Student: The target is the AB hydrolase-1 domain-containing protein from Triticum.

Target sequence: MDELGLRGAVFLGHSMAGMIGCIASLARPDLFSHLVLVGASPRYINDDGYEGGFGRGEVDAMLGAIETDFTEWAPLFAETVVGVDHPAAVAKFAKQLAMMRPATALRVMRTVLTCDVRDVLPDVKAPCTIVHCTQDAVAPLAVARYMQHRLAGAFVA

Starting binder: SSEFIKEFKEKVENATPDELVDLLEEANKADKKDRIDAFLELVKKVAEAMKSDDPKFNYFDYTALFKIYLISS

Predicted structure:
């Protein structure tokens, strides 16, 4: 990052990318002046006392749908994530999803939906801004509050 | 380990988009210390690709499912 002119950068990550940024910042906190975490979650599967937003069966069903018919799954997922009240944004996200190779999408989504990196949060020292929609269909607001309590320098926007 | 990270950096340097997905999975499974270093190398690779417009790097596979933006100071 410093050899690329990225010193003291603001990192913005959506979904799992927010957690990737959090973890990477532990290696070089000097390179990350701020982390903006948009709809981010350290774990999507429900756990004892933890509302991640998905049951295991729901994750298995989604991965099966991607594997079986990616072309049909992608626009429906875009509606779920963006919300049907924003048709231009839905169409844009659906178009971006449709450009992905199905095998890649399946592997990425499996990695994302089965991750658990909650134990990283207390170690993050970089200032964080948490941006979370109250109507996020993938990651419930409880996740944003969980992250706020575990991230030492967090600010919820 | 230093040996793990040295090999990980070499694999990332010339990785195709599919190989980057393999490396993401590998990084996610690494122990906590190696995972930190591995994810930094992945962020560096994405930053490099975003600046270079490398035609071999498929940005759509990453930008559609999760998005990384770097804003330099």
């Amino acid at each position: 990052m410093d050899e690329l002119g990225l010193r003291g950068a603001v990192f913005l990550g959506h979904s799992m990318a927010g957690m990737i940024g959090c973890i990477a910042s532990l290696a070089r906190p000097d390179l990350f002046s701020h982390l903006v975490l948009v709809g981010a979650s350290p774990r999507y599967i429900n756990d004892d006392g933890y509302e991640g937003g998905f049951g295991r069966g729901e994750v298995d069903a989604m991965l099966g749908a991607i594997e079986t018919d990616f072309t049909e799954w992608a626009p429906l997922f875009a509606e779920t994530v963006v919300g049907v009240d924003h048709p231009a944004a839905v169409a844009k996200f659906a178009k971006q999803l449709a450009m992905m190779r199905p095998a890649t999408a399946l592997r990425v989504m499996r990695t994302v939906l089965t991750c658990d990196v909650r134990d990283v949060l207390p170690d993050v020292k970089a200032p964080c801004t948490i941006v979370h929609c109250t109507q996020d269909a993938v990651a419930p607001l409880a996740v944003a509050r969980y992250m706020q309590h575990r991230l030492a320098g967090a600010f919820v926007a | 380990s230093s040996e793990f990270i040295k090999e990980f950096k070499e694999k990332v340097e010339n990785a195709t988009p599919d190989e980057l997905v393999d490396l993401l999975e590998e990084a996610n499974k690494a122990d906590k210390k190696d995972r930190i270093d591995a994810f930094l190398e992945l962020v560096k690779k994405v930053a490099e690709a975003m600046k270079s417009d490398d035609p071999k790097f498929n940005y759509f596979d990453y930008t559609a499912l999760f998005k990384i933006y770097l804003i330099s100071s």

Tutor: The structures and binding effects are all predictions, not measurements, and may be mistaken.

Student: The first step is L24T/K32R/Y69I. Binder L24 grazes target I20, K32 forms a salt bridge with target D123, and Y69 pairs backbones with target L12. Is the variant expected to keep, gain or lose binding?

Tutor: It is likely to lose a great deal. No reliable bound arrangement emerges, and the three effects cannot be separated. The starting design stays.

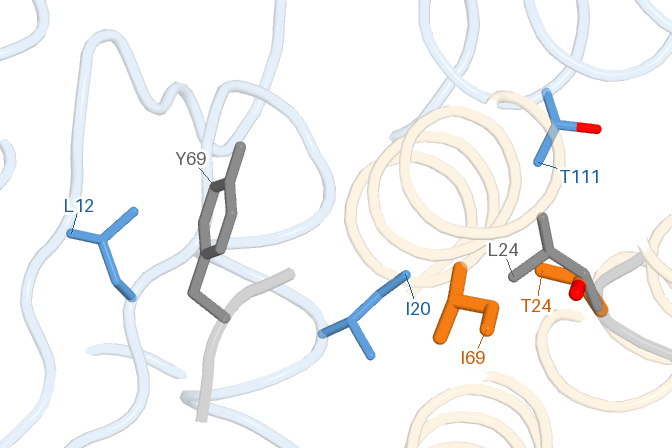
Y69I and L24T overlaid on the earlier pose near target L12, I20 and T111, with old side chains gray, new ones orange and target residues blue. The close-ups each come from a single predicted structure, whose polar contacts are dashed; the text counts only contacts that most of the models share.

Student: In the binder's helix 3, E48 rests against target L4. Does E48R bind more tightly than the running best?

Tutor: Yes, binding is predicted to be tighter, so E48R is carried forward. Arginine lies against the same leucine, leaving the gain unexplained by contacts.

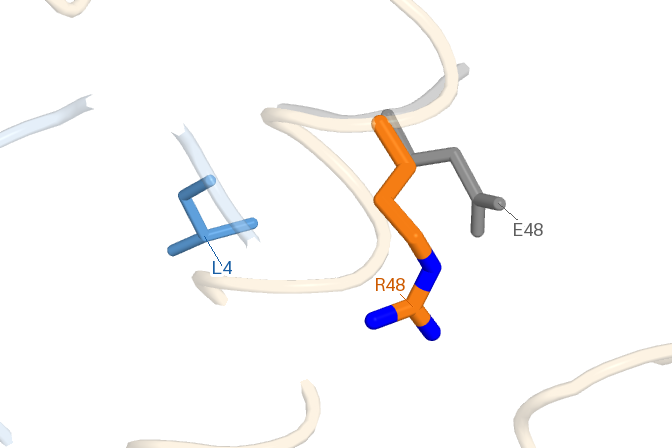
E48R beside target L4.

Student: Binder F60, in helix 4, just brushes target Q96. Is F60P an improvement?

Tutor: No, it is a predicted setback and is dropped. Proline only skims target M99, while binder F66 loses contact with target I20. Its rigid ring may shift the helix in this design.

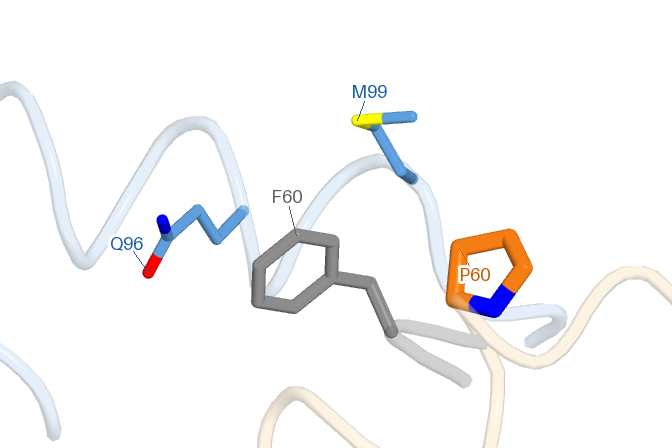
F60P with target Q96 and M99.

Student: L65, in that same helix, nestles among target L97, M100, V108 and M109. Does L65A weaken or strengthen binding?

Tutor: It weakens predicted binding. Alanine only grazes target M16, A17 and V108, and binder F66 loses target A17. A methyl group is probably too small for this hydrophobic patch.

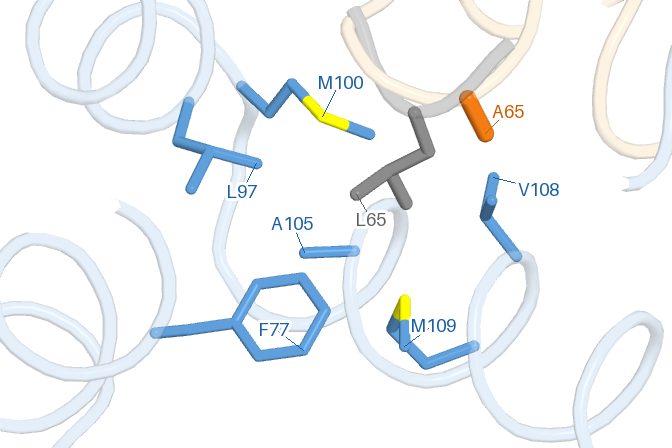
L65A among target L97, M100, V108 and M109.

Student: In binder helix 2, D18 makes a salt bridge with target R101 and a hydrogen bond to target T104. Does D18P loosen or tighten the grip?

Tutor: It loosens the modelled grip. Proline makes no lasting target contact, although binder A64 gains one with target Q96. Losing the carboxylate's interactions is the likely cost.

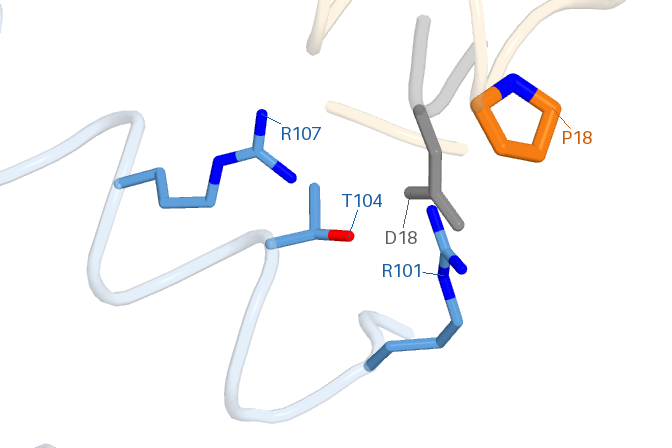
D18P near target R101, T104 and R107.

Student: Binder F39, in helix 3, lies against target I20, I23 and A24. Does F39L make the binder stick better?

Tutor: No, predicted binding is much worse, with no dependable complex. Leucine is also hydrophobic, but its shorter, branched shape may fit this surface poorly.

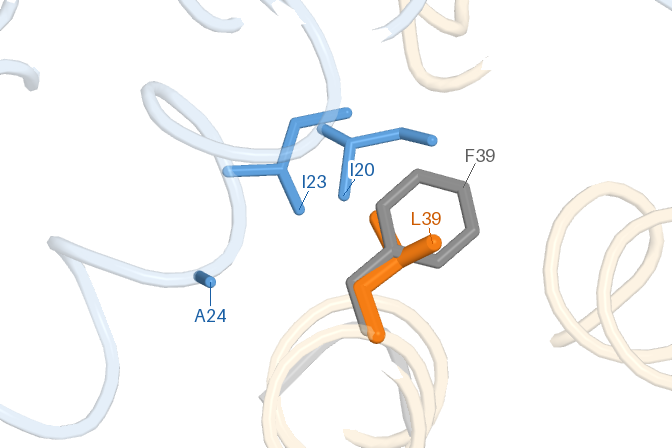
F39L overlaid on the earlier pose with target I20, I23 and A24.

Student: Binder E25, in helix 2, lightly touches target R107 and T111. Should E25K keep, gain or lose binding?

Tutor: It is likely to lose heavily. The binder cannot be placed reliably, perhaps because lysine brings a positive charge toward target R107.

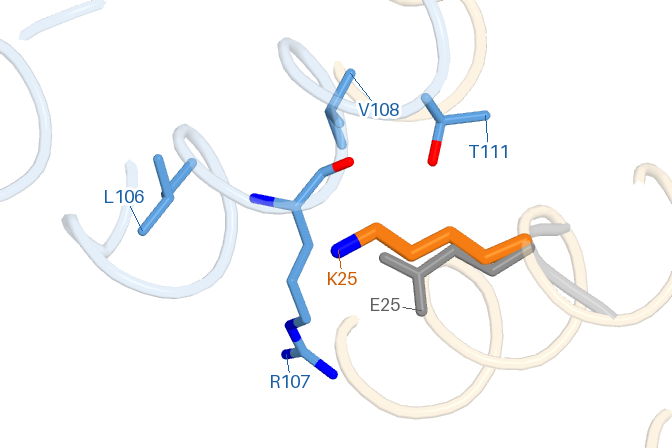
E25K overlaid on the earlier pose near target R107 and T111.

Student: Next is L40I/L65I/F66L. Binder L40 contacts target A24, A27, R28 and F32; L65 occupies its hydrophobic patch; and F66 meets target M16, A17, I20 and V108. Is binding tighter?

Tutor: No, it is predicted to be far weaker, without a trustworthy structure. Reshaping three packing residues together may spoil the fit, though none can be singled out.

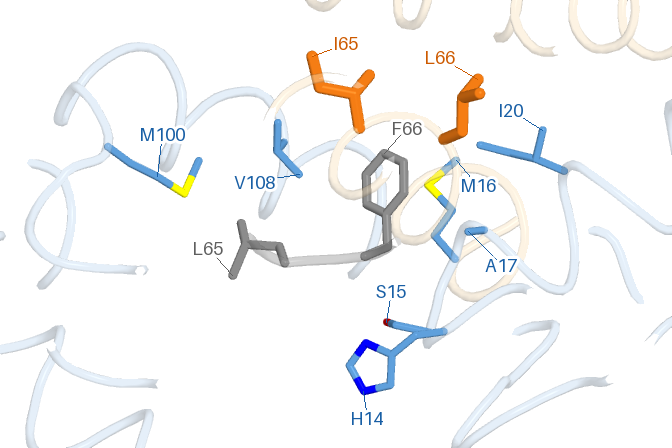
L65I and F66L overlaid on the earlier pose near target M16, I20, M100 and V108.

Student: Back at binder F60, which brushes target Q96, does F60L improve on the running best?

Tutor: No, it is a large predicted setback, and no convincing complex forms. Phenylalanine's faint contact does not explain so large a loss.

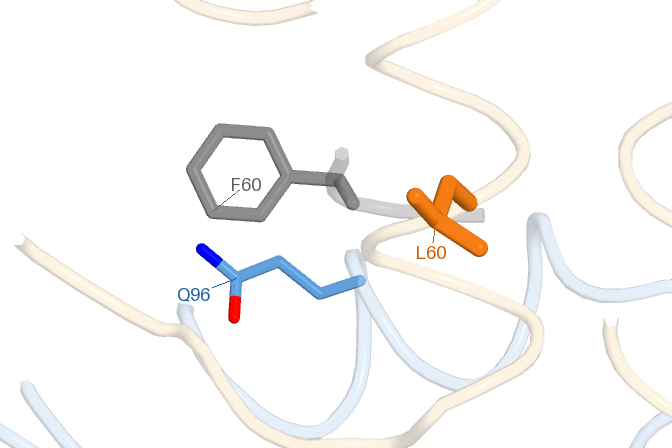
F60L overlaid on the earlier pose beside target Q96.

Student: Binder K44, in helix 3, sits near another positive residue, target R28. Does K44S strengthen or weaken binding?

Tutor: It greatly weakens computed binding and leaves the binder's placement uncertain. Removing a repulsion would ordinarily help, so the contacts offer no explanation. The running best still carries only E48R.

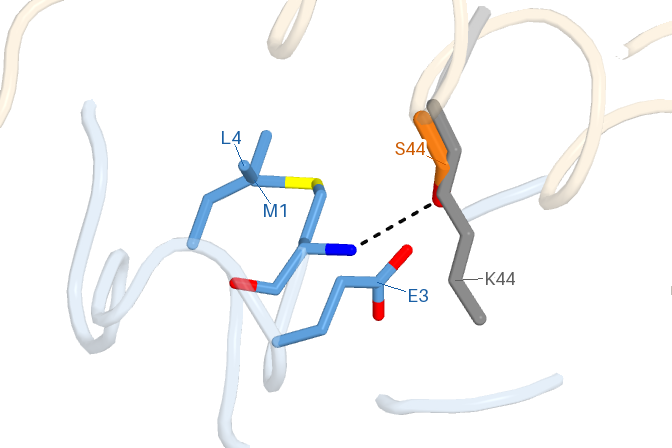
K44S with target M1, E3 and L4.

Student: Consider N28L/F39M/D61E. Binder N28, in helix 2, touches target T111; F39 covers target I20, I23 and A24; and D61, in helix 4, skims target M99 and M100. What happens to the grip?

Tutor: It is predicted to strengthen, and all three changes are kept. Leucine reaches target M16, methionine retains phenylalanine's partners, and glutamate grazes target Q96. Binder A64 gains target L97, while binder L40 loses target A24 and binder K51 loses its hydrogen bond to target L4. Added hydrophobic packing may help, and flexible methionine may fit where leucine does not, but no change earns the credit alone.

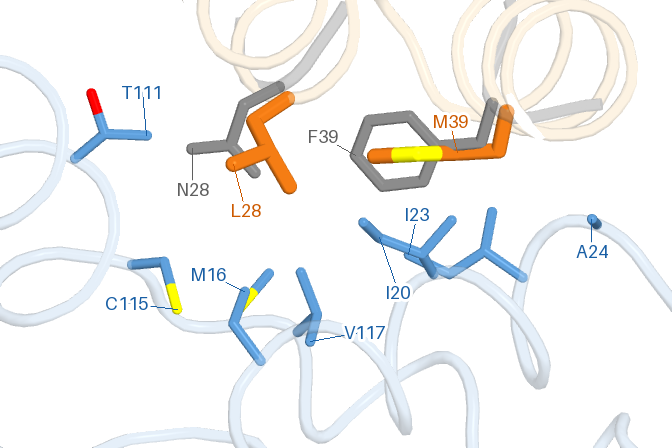
F39M and N28L near target M16, I20, I23, A24 and T111.

Student: Binder L24 now presses on target I20, E25 forms a salt bridge with target R107, and strand residue I71 pairs with target V10. Does L24R/E25K/I71F stick better?

Tutor: No, expected binding is far worse, with no credible docking. E25K is already damaging alone in an earlier design, and arginine may suit the hydrophobic contact poorly. The effect of I71F is unresolved.

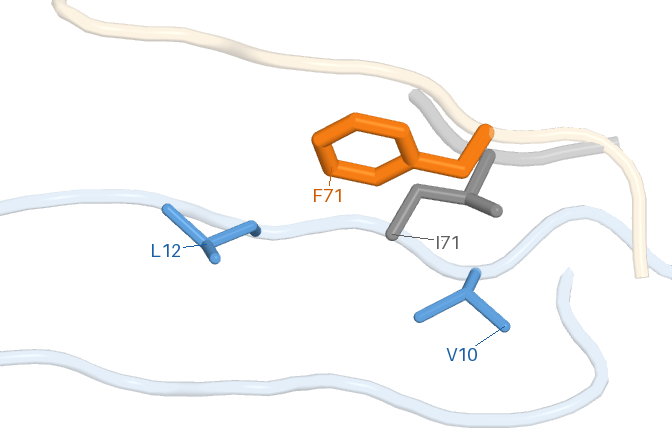
I71F beside target V10 and L12.

Student: The binder's terminal S73 scarcely reaches target G8. Is S73N expected to keep, gain or lose binding?

Tutor: It is likely to keep it. Asparagine only brushes target R7 and G8, probably too lightly to matter. Serine stays.

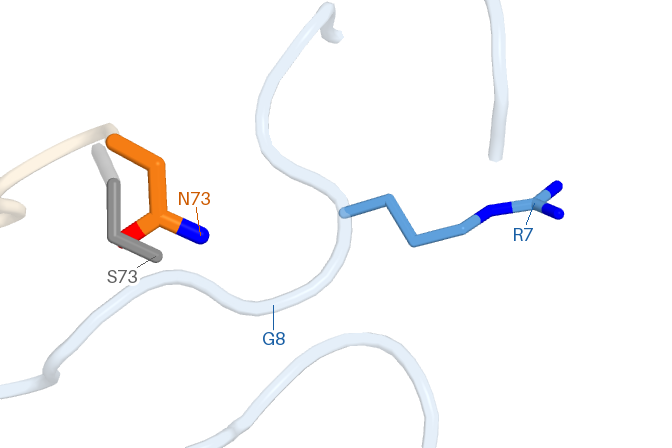
S73N near target R7 and G8.

Student: Binder R35, in helix 3, lies on target I23 and forms a salt bridge with target D119. Does R35F bind more tightly?

Tutor: No, predicted binding is weaker. Phenylalanine contacts target I23 and V117; binder L40 regains target A24, but binder A47 loses target L6. The new packing apparently cannot replace the salt bridge.

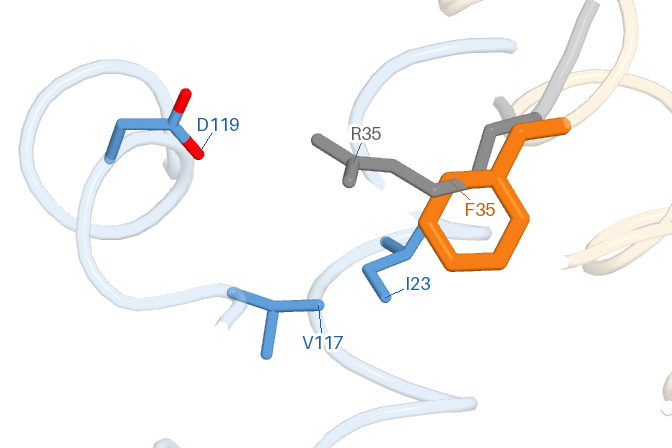
R35F with target I23, V117 and D119.

Student: Binder L65 still meets target L97, M100, V108 and M109. Is L65I alone an improvement?

Tutor: No, it is predicted to be on par, so leucine stays. Isoleucine keeps all those partners except L97. Unlike alanine, it seems bulky enough for the patch.

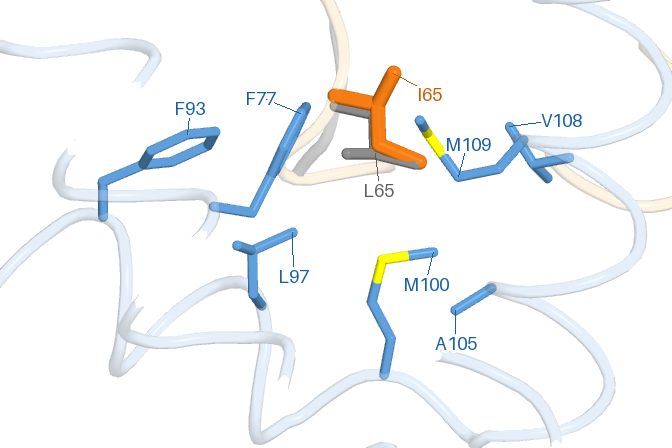
L65I among target L97, M100, V108 and M109.

Student: Binder E25 pairs with target R107, A47 in helix 3 touches target L6, and loop residue K67 shares a backbone hydrogen bond with target H14. Does E25H/A47M/K67Q weaken or strengthen binding?

Tutor: Neither; predicted binding is steady, and the changes are not kept. Histidine loses the salt bridge and grazes target T111, methionine meets target L4, and glutamine adds packing and another hydrogen bond with target H14. With packing also shifting elsewhere, gains and losses may cancel.

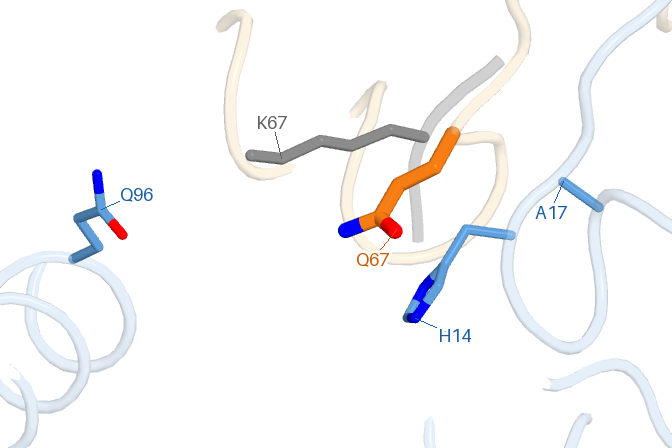
K67Q near target H14, A17 and Q96.

Student: In the running best, binder F60 now has no consistent target contact. Does F60P loosen or tighten the grip here?

Tutor: It tightens the predicted grip and is kept. Proline settles against target M99 and M100, binder Y59 touches and hydrogen-bonds to target R101, and binder E61 reaches target M100. Binder V21, A47 and A64 lose some packing. Since the same change hurts earlier, its value seems to depend on N28L/F39M/D61E, perhaps through the neighbouring glutamate.

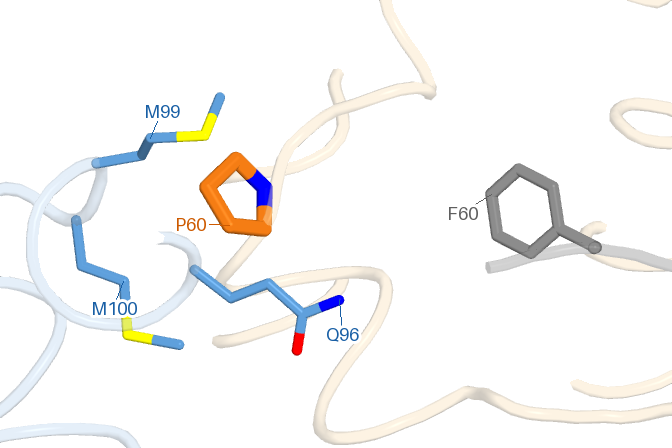
F60P near target Q96, M99 and M100, with the old binder overlaid on the new pose.

Student: Binder V21, in helix 2, now only skims target R107 and V108. Does V21I make the binder stick better?

Tutor: Yes, it improves predicted binding and is kept. Isoleucine rests against target V108, although binder Y59 loses its packing with target R101. The extra carbon probably closes a small gap.

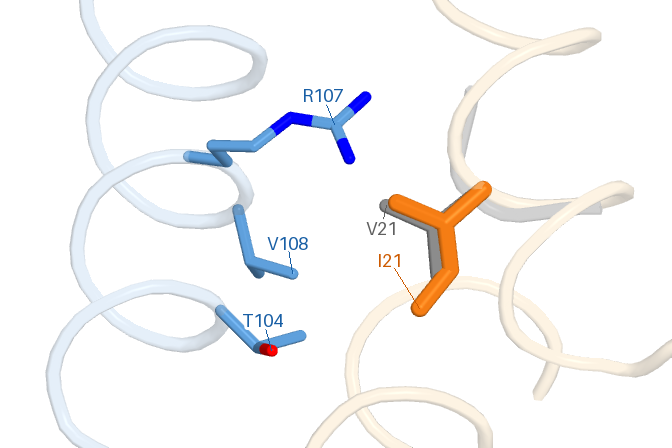
V21I with target T104, R107 and V108.

Student: Which design is best overall?

Tutor: The one carrying V21I/N28L/F39M/E48R/F60P/D61E. It is predicted to bind far better than the start, with a confidently modelled interface.

Final binder: SSEFIKEFKEKVENATPDELIDLLEEALKADKKDRIDAMLELVKKVARAMKSDDPKFNYPEYTALFKIYLISS

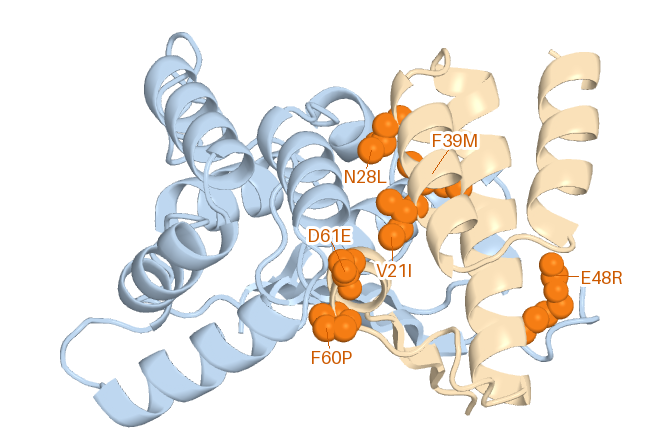
The final complex, with the target pale blue, the binder pale orange and side chains that differ from the start as orange spheres.

Student: What does this target want from a binder?

Tutor: The predictions favor well-fitted hydrophobic side chains bordered by complementary charges. Binder L24, L28, I36, M39, L40 and F66 cover the target's surface from M16 to F32, while binder I21 and L65 meet target V108. Position 65 accepts leucine or isoleucine. Binder residues 67 to 71 pair backbones with target V10, L12 and H14, with binder I68 and L70 against target F11.

Acidic binder residues at 18, 22, 25 and 61 face target R101 and R107, and basic ones at 32 and 35 face target D123 and D119. Arginine is favored at binder position 48, and proline at 60 only in the later setting.

On the binder, the predictions argue against alanine at 65, leucine at 39, lysine at 25, and giving up the salt bridges at 18 or 35. They also disfavor F60L and K44S, so a residue with little visible role is not necessarily free to change.